# A minibinder against a DUF6974 domain-containing protein

The binder covers a mostly helical surface on a DUF6974 domain-containing protein from Alphaproteobacteria, where aromatic and aliphatic side chains lie among charged ones. All structures and binding outcomes here are computational estimates, and none has been measured.

Target sequence: MKKSKLINYTTQDFVSEKELELKLFRWNNIKDKYIPKLKANGILRMVTTKVWNKEGVSRLGYLFEYEDDKAYQKCQPIFQEIERIEKEDQLIKNFGNRGVVLEEYDFRND

Starting binder, 77 residues: ESLAERHAKAFKKLSKGRTPKEARKLLKQLINSAKFYAEINADEAPEELEREKKETIAVLERLFGEFLPEYRRKNGQ

Co-folded model of the target and the binder:
Amino acid sequence: MKKSKLINYTTQDFVSEKELELKLFRWNNIKDKYIPKLKANGILRMVTTKVWNKEGVSRLGYLFEYEDDKAYQKCQPIFQEIERIEKEDQLIKNFGNRGVVLEEYDFRND
Amino acid sequence: ESLAERHAKAFKKLSKGRTPKEARKLLKQLINSAKFYAEINADEAPEELEREKKETIAVLERLFGEFLPEYRRKNGQ
């Protein structure tokens, strides 16, 4: 099992819960085409969360794990293509972080 | 579940409580979703996807028309 060297964590805020649900609906329609492309380019794990502990906010969180910076760079054009459909939707704000992994413990599949 | 069925369910769910103007924006958003789906999958079955896209757009436009006050007034809803 390859270990991740770089993790991107991003949140997206939406103007309403309905816009958040529309985002999930759109992703659900296209994910079977794009997940294999991302996997082939070195993404190791993709997690999408609905943030639940912030009252009055409609927010998705994404955790993307990459084998290295090269894999991250290769995946960016793919994400840009996915995001093309979102140009019509005004996201209130995106907050992205990218970190080099300093320490990791995985207890699920040992 | 077909492309048209998924989009019809989405329109019915997401249009609740919206004004006609907001529902029109939702209609455009879902039509674009269907077009994008057909675009990214066209290399496998282009004629079938074109048919599915057209069916989905037609269903969405019908549901939007049924959402409008003029339709509801005329049909007792």

Each mutant is made from the running best and compared with it. Residues belong to the binder unless marked as the target's.

## The helix faces and the connecting loop

The first mutant is L14->V + L30->F + S33->A. In helix 1, L14 rests against target K18, E21 and L22. In helix 2, L30 meets target F25, while S33 only grazes the surface. Predicted affinity decreases sharply. V14 reaches only target K18, F30 lies against target L22 and F25, and hydrogen bonds to target K18 and E19 disappear. Valine may be too short, though the substitutions are not separated.

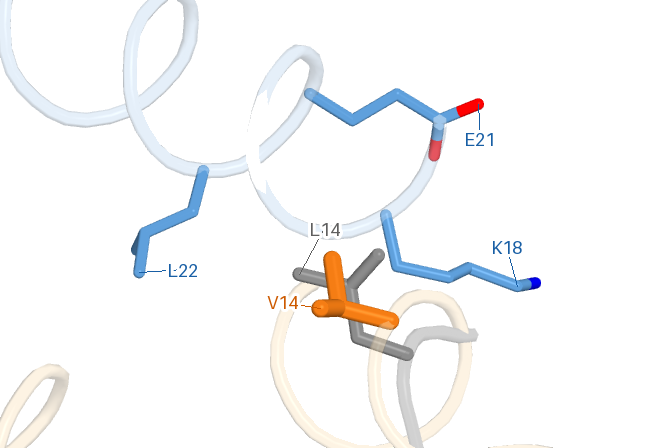
L14->V beside target K18, E21 and L22, with the old side chain gray, the new one orange and target residues blue. Throughout, dashed lines are the polar contacts of just the one model drawn; the text follows the consensus of the predictions, so the two can differ.

I40->V shortens a helix 2 residue that touches target I30, K33 and Y34. The change is predicted to be harmless but brings no gain. Valine loses target I30 yet keeps the other packing and a backbone hydrogen bond to target K33, which apparently suffices.

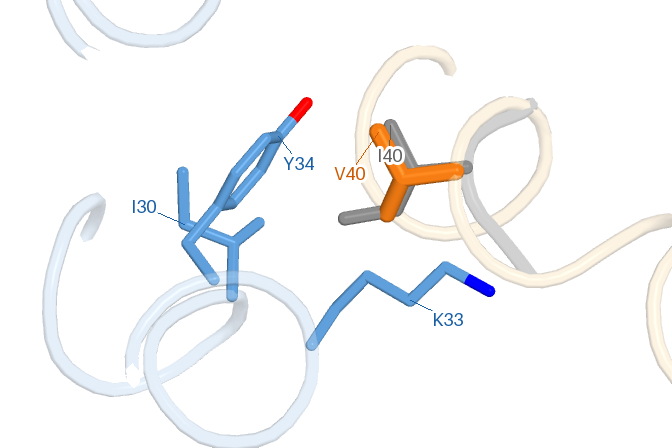
I40->V with target I30, K33 and Y34.

H7->F + S33->R + Y37->H alters both helices, where H7 contacts target F25, S33 skims the surface and Y37 leans on target N29. This mutant badly underperforms in silico. No reliable bound arrangement emerges, so crowding by the long arginine near target R26 is only a guess.

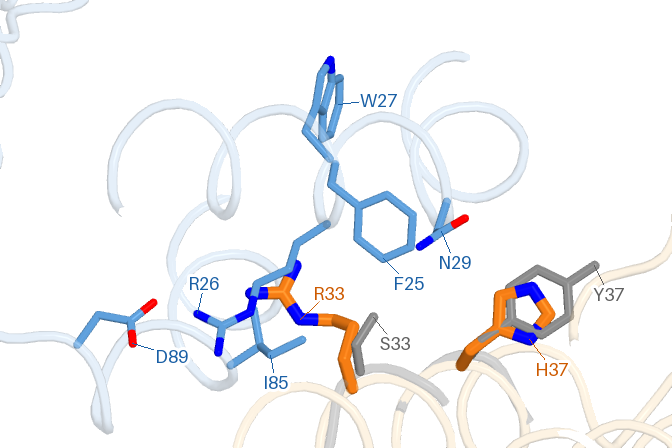
S33->R + Y37->H laid onto the earlier design's pose, near target F25, R26, N29 and I85.

L30->I reshapes the leucine lying against target F25. Predicted affinity is essentially unchanged. Isoleucine leaves that ring and only brushes target L22, suggesting that this particular contact is dispensable.

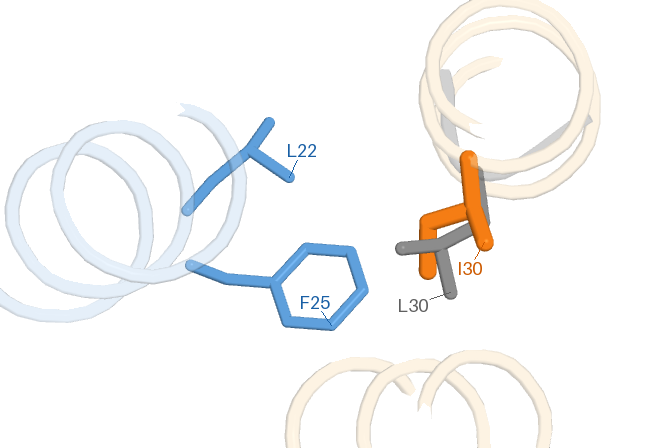
L30->I with target L22 and F25.

L14->R puts a charge where leucine meets target K18, E21 and L22. The mutant is predicted to bind much more weakly. Arginine forms a salt bridge with target E21, but K13 loses its own, and position 14 no longer covers target K18 or L22. New hydrogen bonds elsewhere apparently cannot replace that nonpolar fit.

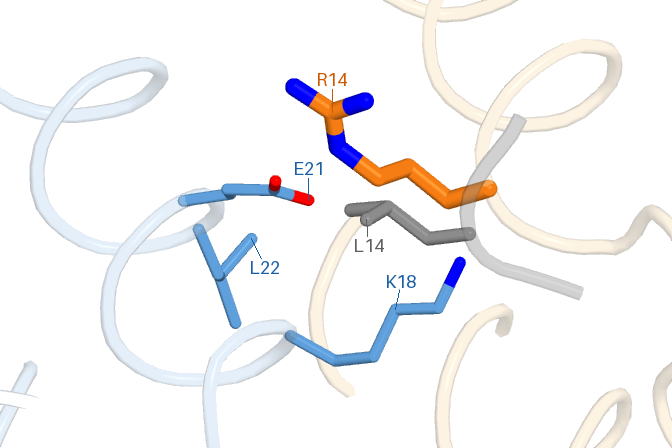
L14->R with target K18, E21 and L22.

N32->R, in helix 2, replaces a hydrogen-bond partner of target E88. The predicted effect is neutral. Arginine settles against target I85 but approaches the positive target R26, so packing and repulsion may cancel.

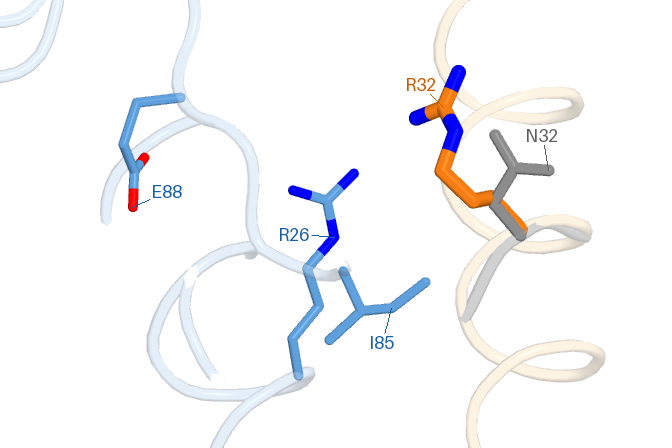
N32->R with target R26, I85 and E88.

K13->H changes the helix 1 lysine that pairs with target E21. Predicted affinity holds steady. Histidine hydrogen-bonds to the same glutamate, seemingly an adequate replacement for the salt bridge.

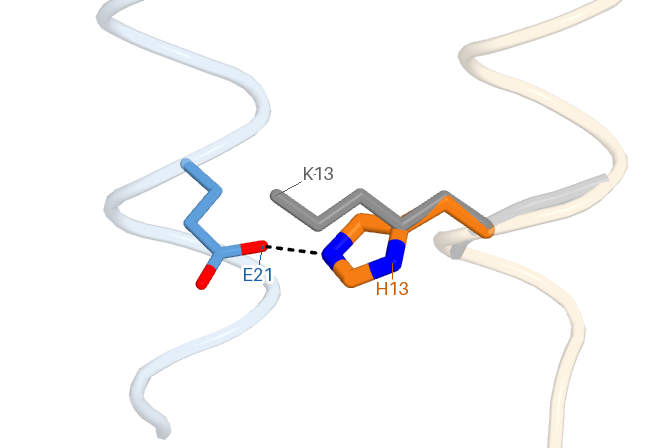
K13->H with target E21.

R18->M replaces an arginine in the loop between the helices, where it lies against target K18. Predicted affinity increases, and this mutant replaces the starting design as the running best. Methionine makes only glancing contact with that lysine, so the gain probably comes from removing repulsion between positive charges.

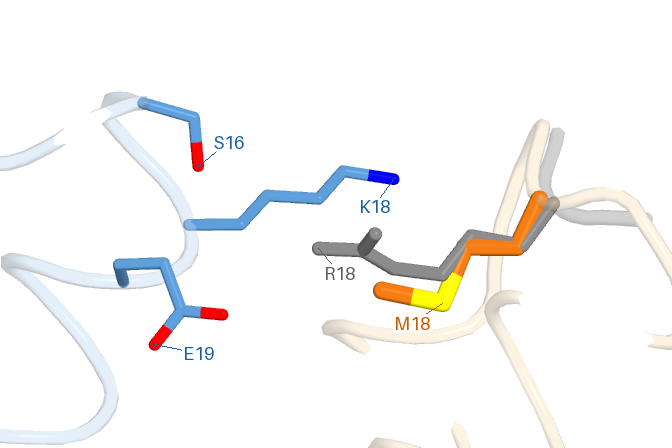
R18->M with target S16, K18 and E19.

## Around target F25, and out to helix 3

In R6->H + Q29->N + L30->V, the original R6 of helix 1 touches target F25 and hydrogen-bonds to target N29. In helix 2, Q29 bonds to target E19 and rests on target L22, while L30 meets target F25. The predicted effect is strongly negative. Histidine preserves the arginine's contacts, but position 29 loses target E19, valine loses target F25, and the K13 salt bridge breaks. Shortening adjacent side chains together may cost too much reach.

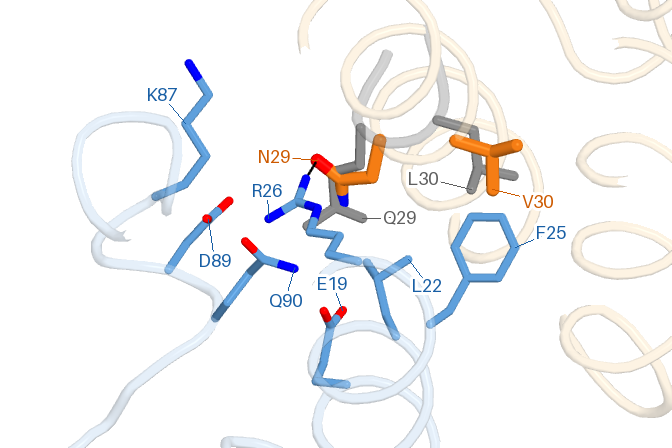
Q29->N + L30->V near target E19, L22, F25 and D89.

N75->H affects a helix 3 position with no lasting target contact. The mutant performs like the running best in silico. Histidine also stays clear of the target, which likely explains the indifference.

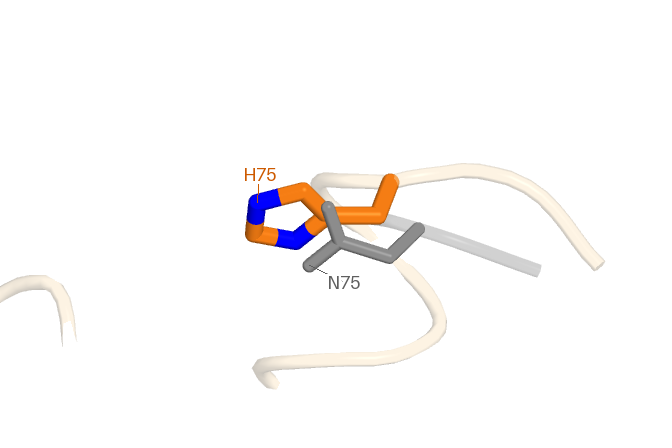
N75->H, with no target residue near enough to draw.

H7->F, now alone, changes the ring that meets target F25. Predicted binding hardly moves. Phenylalanine touches target F25 and N29 while R6 slips off target F25, perhaps an even trade. The earlier loss with H7->F therefore probably involves its companion substitutions.

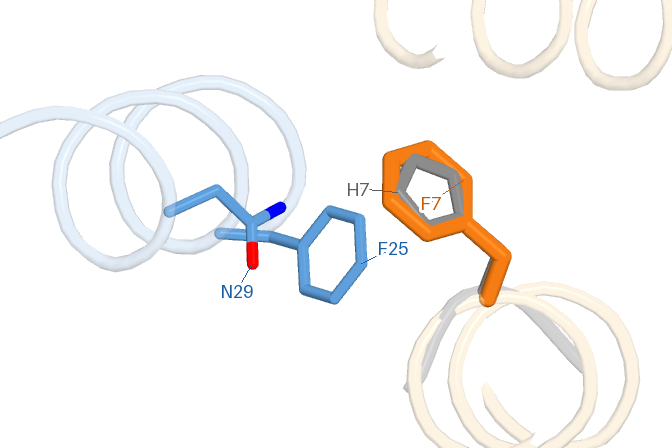
H7->F with target F25 and N29.

## The far end of helix 2

R6->Y + F36->R + I40->D replaces the arginine at target F25 and N29, along with two nonpolar residues of helix 2. F36 covers target I30, R84 and I85, and I40 covers target I30, K33 and Y34. Predicted affinity falls steeply, and the binder shifts position. Y6 keeps target F25 and D40 pairs with target K33, but R36 faces the like-charged target R84, whose salt bridge with E39 is lost. Charging this nonpolar patch is a plausible cause, though no substitution is isolated.

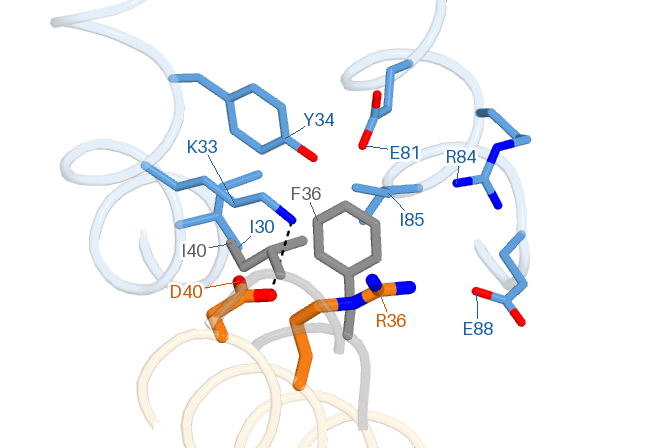
F36->R + I40->D near target I30, K33, Y34, R84 and I85.

A4->V + Y37->L + N41->D changes a helix 1 residue without steady contact, the tyrosine against target N29, and a helix 2 asparagine skirting target K33. The combination is predicted to be harmful. Yet L37 touches target N29 and I30, D41 gains a salt bridge to target K33, and V4 remains uninvolved. These contacts do not explain the loss.

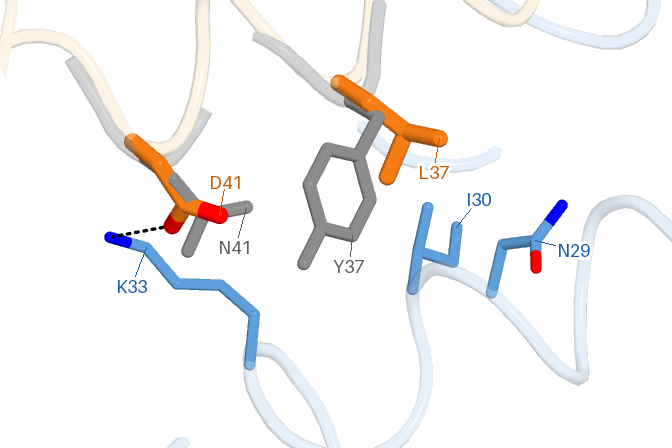
Y37->L + N41->D with target N29, I30 and K33.

## The charged rim

K16->E reverses the charge of a loop residue that has a backbone hydrogen bond to target K18. Predicted affinity stays level. That bond persists and no salt bridge forms, so the side chain seems to matter little here.

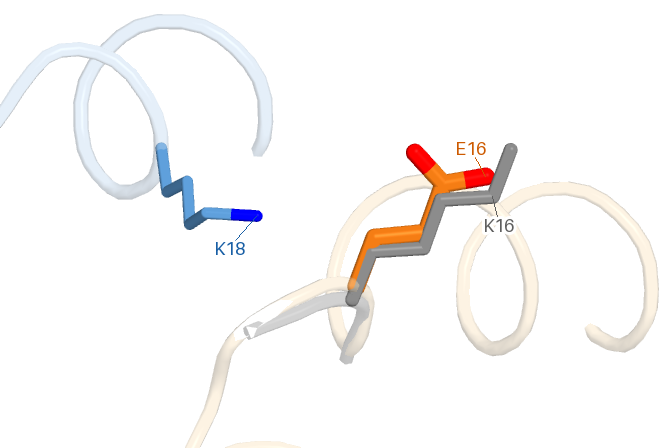
K16->E with target K18.

E44->R reverses a helix 2 charge paired with target K33. The substitution is predicted to be harmless. Attraction gives way to neighboring positive charges, which flexible side chains at the edge may be able to accommodate.

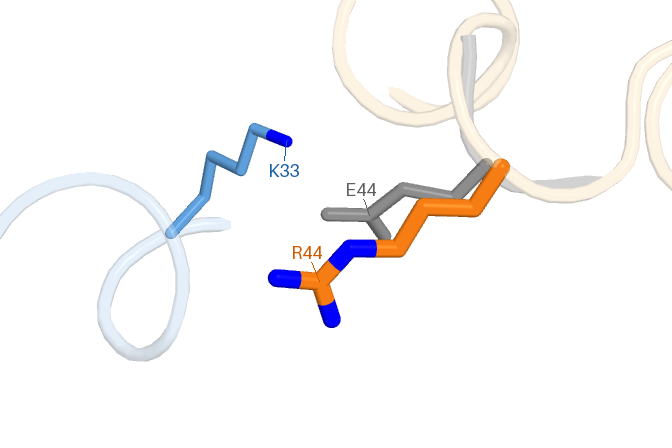
E44->R with target K33.

K16->E + K25->L + K74->R combines the loop substitution beside target K18 with two others. K25, in helix 2, hydrogen-bonds to the backbone of target D89, while K74, in helix 3, has no stable contact. The mutant is predicted to bind much more tightly and becomes the running best. E16 keeps its backbone bond, L25 just grazes target E19, and R74 stays off the interface. Elsewhere, Q29 bonds to the backbone of target D89, N32 meets target I85, and S33 bonds to target R26. Replacing K25 may let helix 2 seat better, but only K16->E has been tested alone, so the gain belongs to the combination.

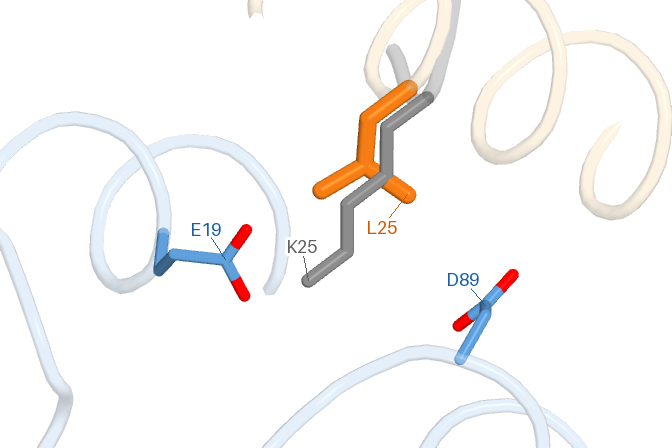
K25->L with target E19 and D89.

## The whole interface

The best design carries K16->E + R18->M + K25->L + K74->R. It far outperforms the starting binder in silico, and its interface is modelled with confidence.

Final sequence: ESLAERHAKAFKKLSEGMTPKEARLLLKQLINSAKFYAEINADEAPEELEREKKETIAVLERLFGEFLPEYRRRNGQ

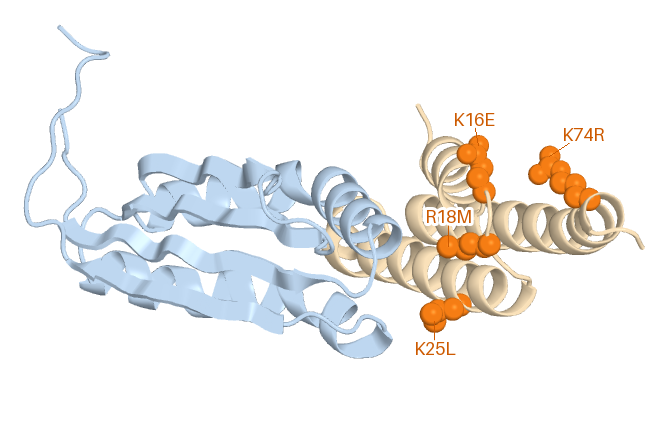
The final complex, with the target pale blue, the binder pale orange and side chains that differ from the start as orange spheres.

The predictions favor a nonpolar face spread across two helices. Leucine suits position 14, spanning target K18, E21 and L22, while R6, H7, A10 and L30 surround target F25. F36 and isoleucine or valine at 40 cover the patch around target I30, Y34 and I85. Position 7 also accepts phenylalanine, and 30 accepts isoleucine.

Polar partners complete the modelled interface: lysine or histidine at 13 for target E21, glutamine at 29 for target E19 and D89, serine at 33 for target R26, and acids at 39 and 43 for target R84 and K33, although those acids are never varied. Beside target K18, the predictions prefer neutral methionine to arginine at position 18.

They argue most directly against arginine at 14. With less certainty, because the evidence comes from combined substitutions, they also disfavor shortening 14, shortening 29 and 30 together, enlarging 33, replacing Y37, and placing charges at 36 and 40.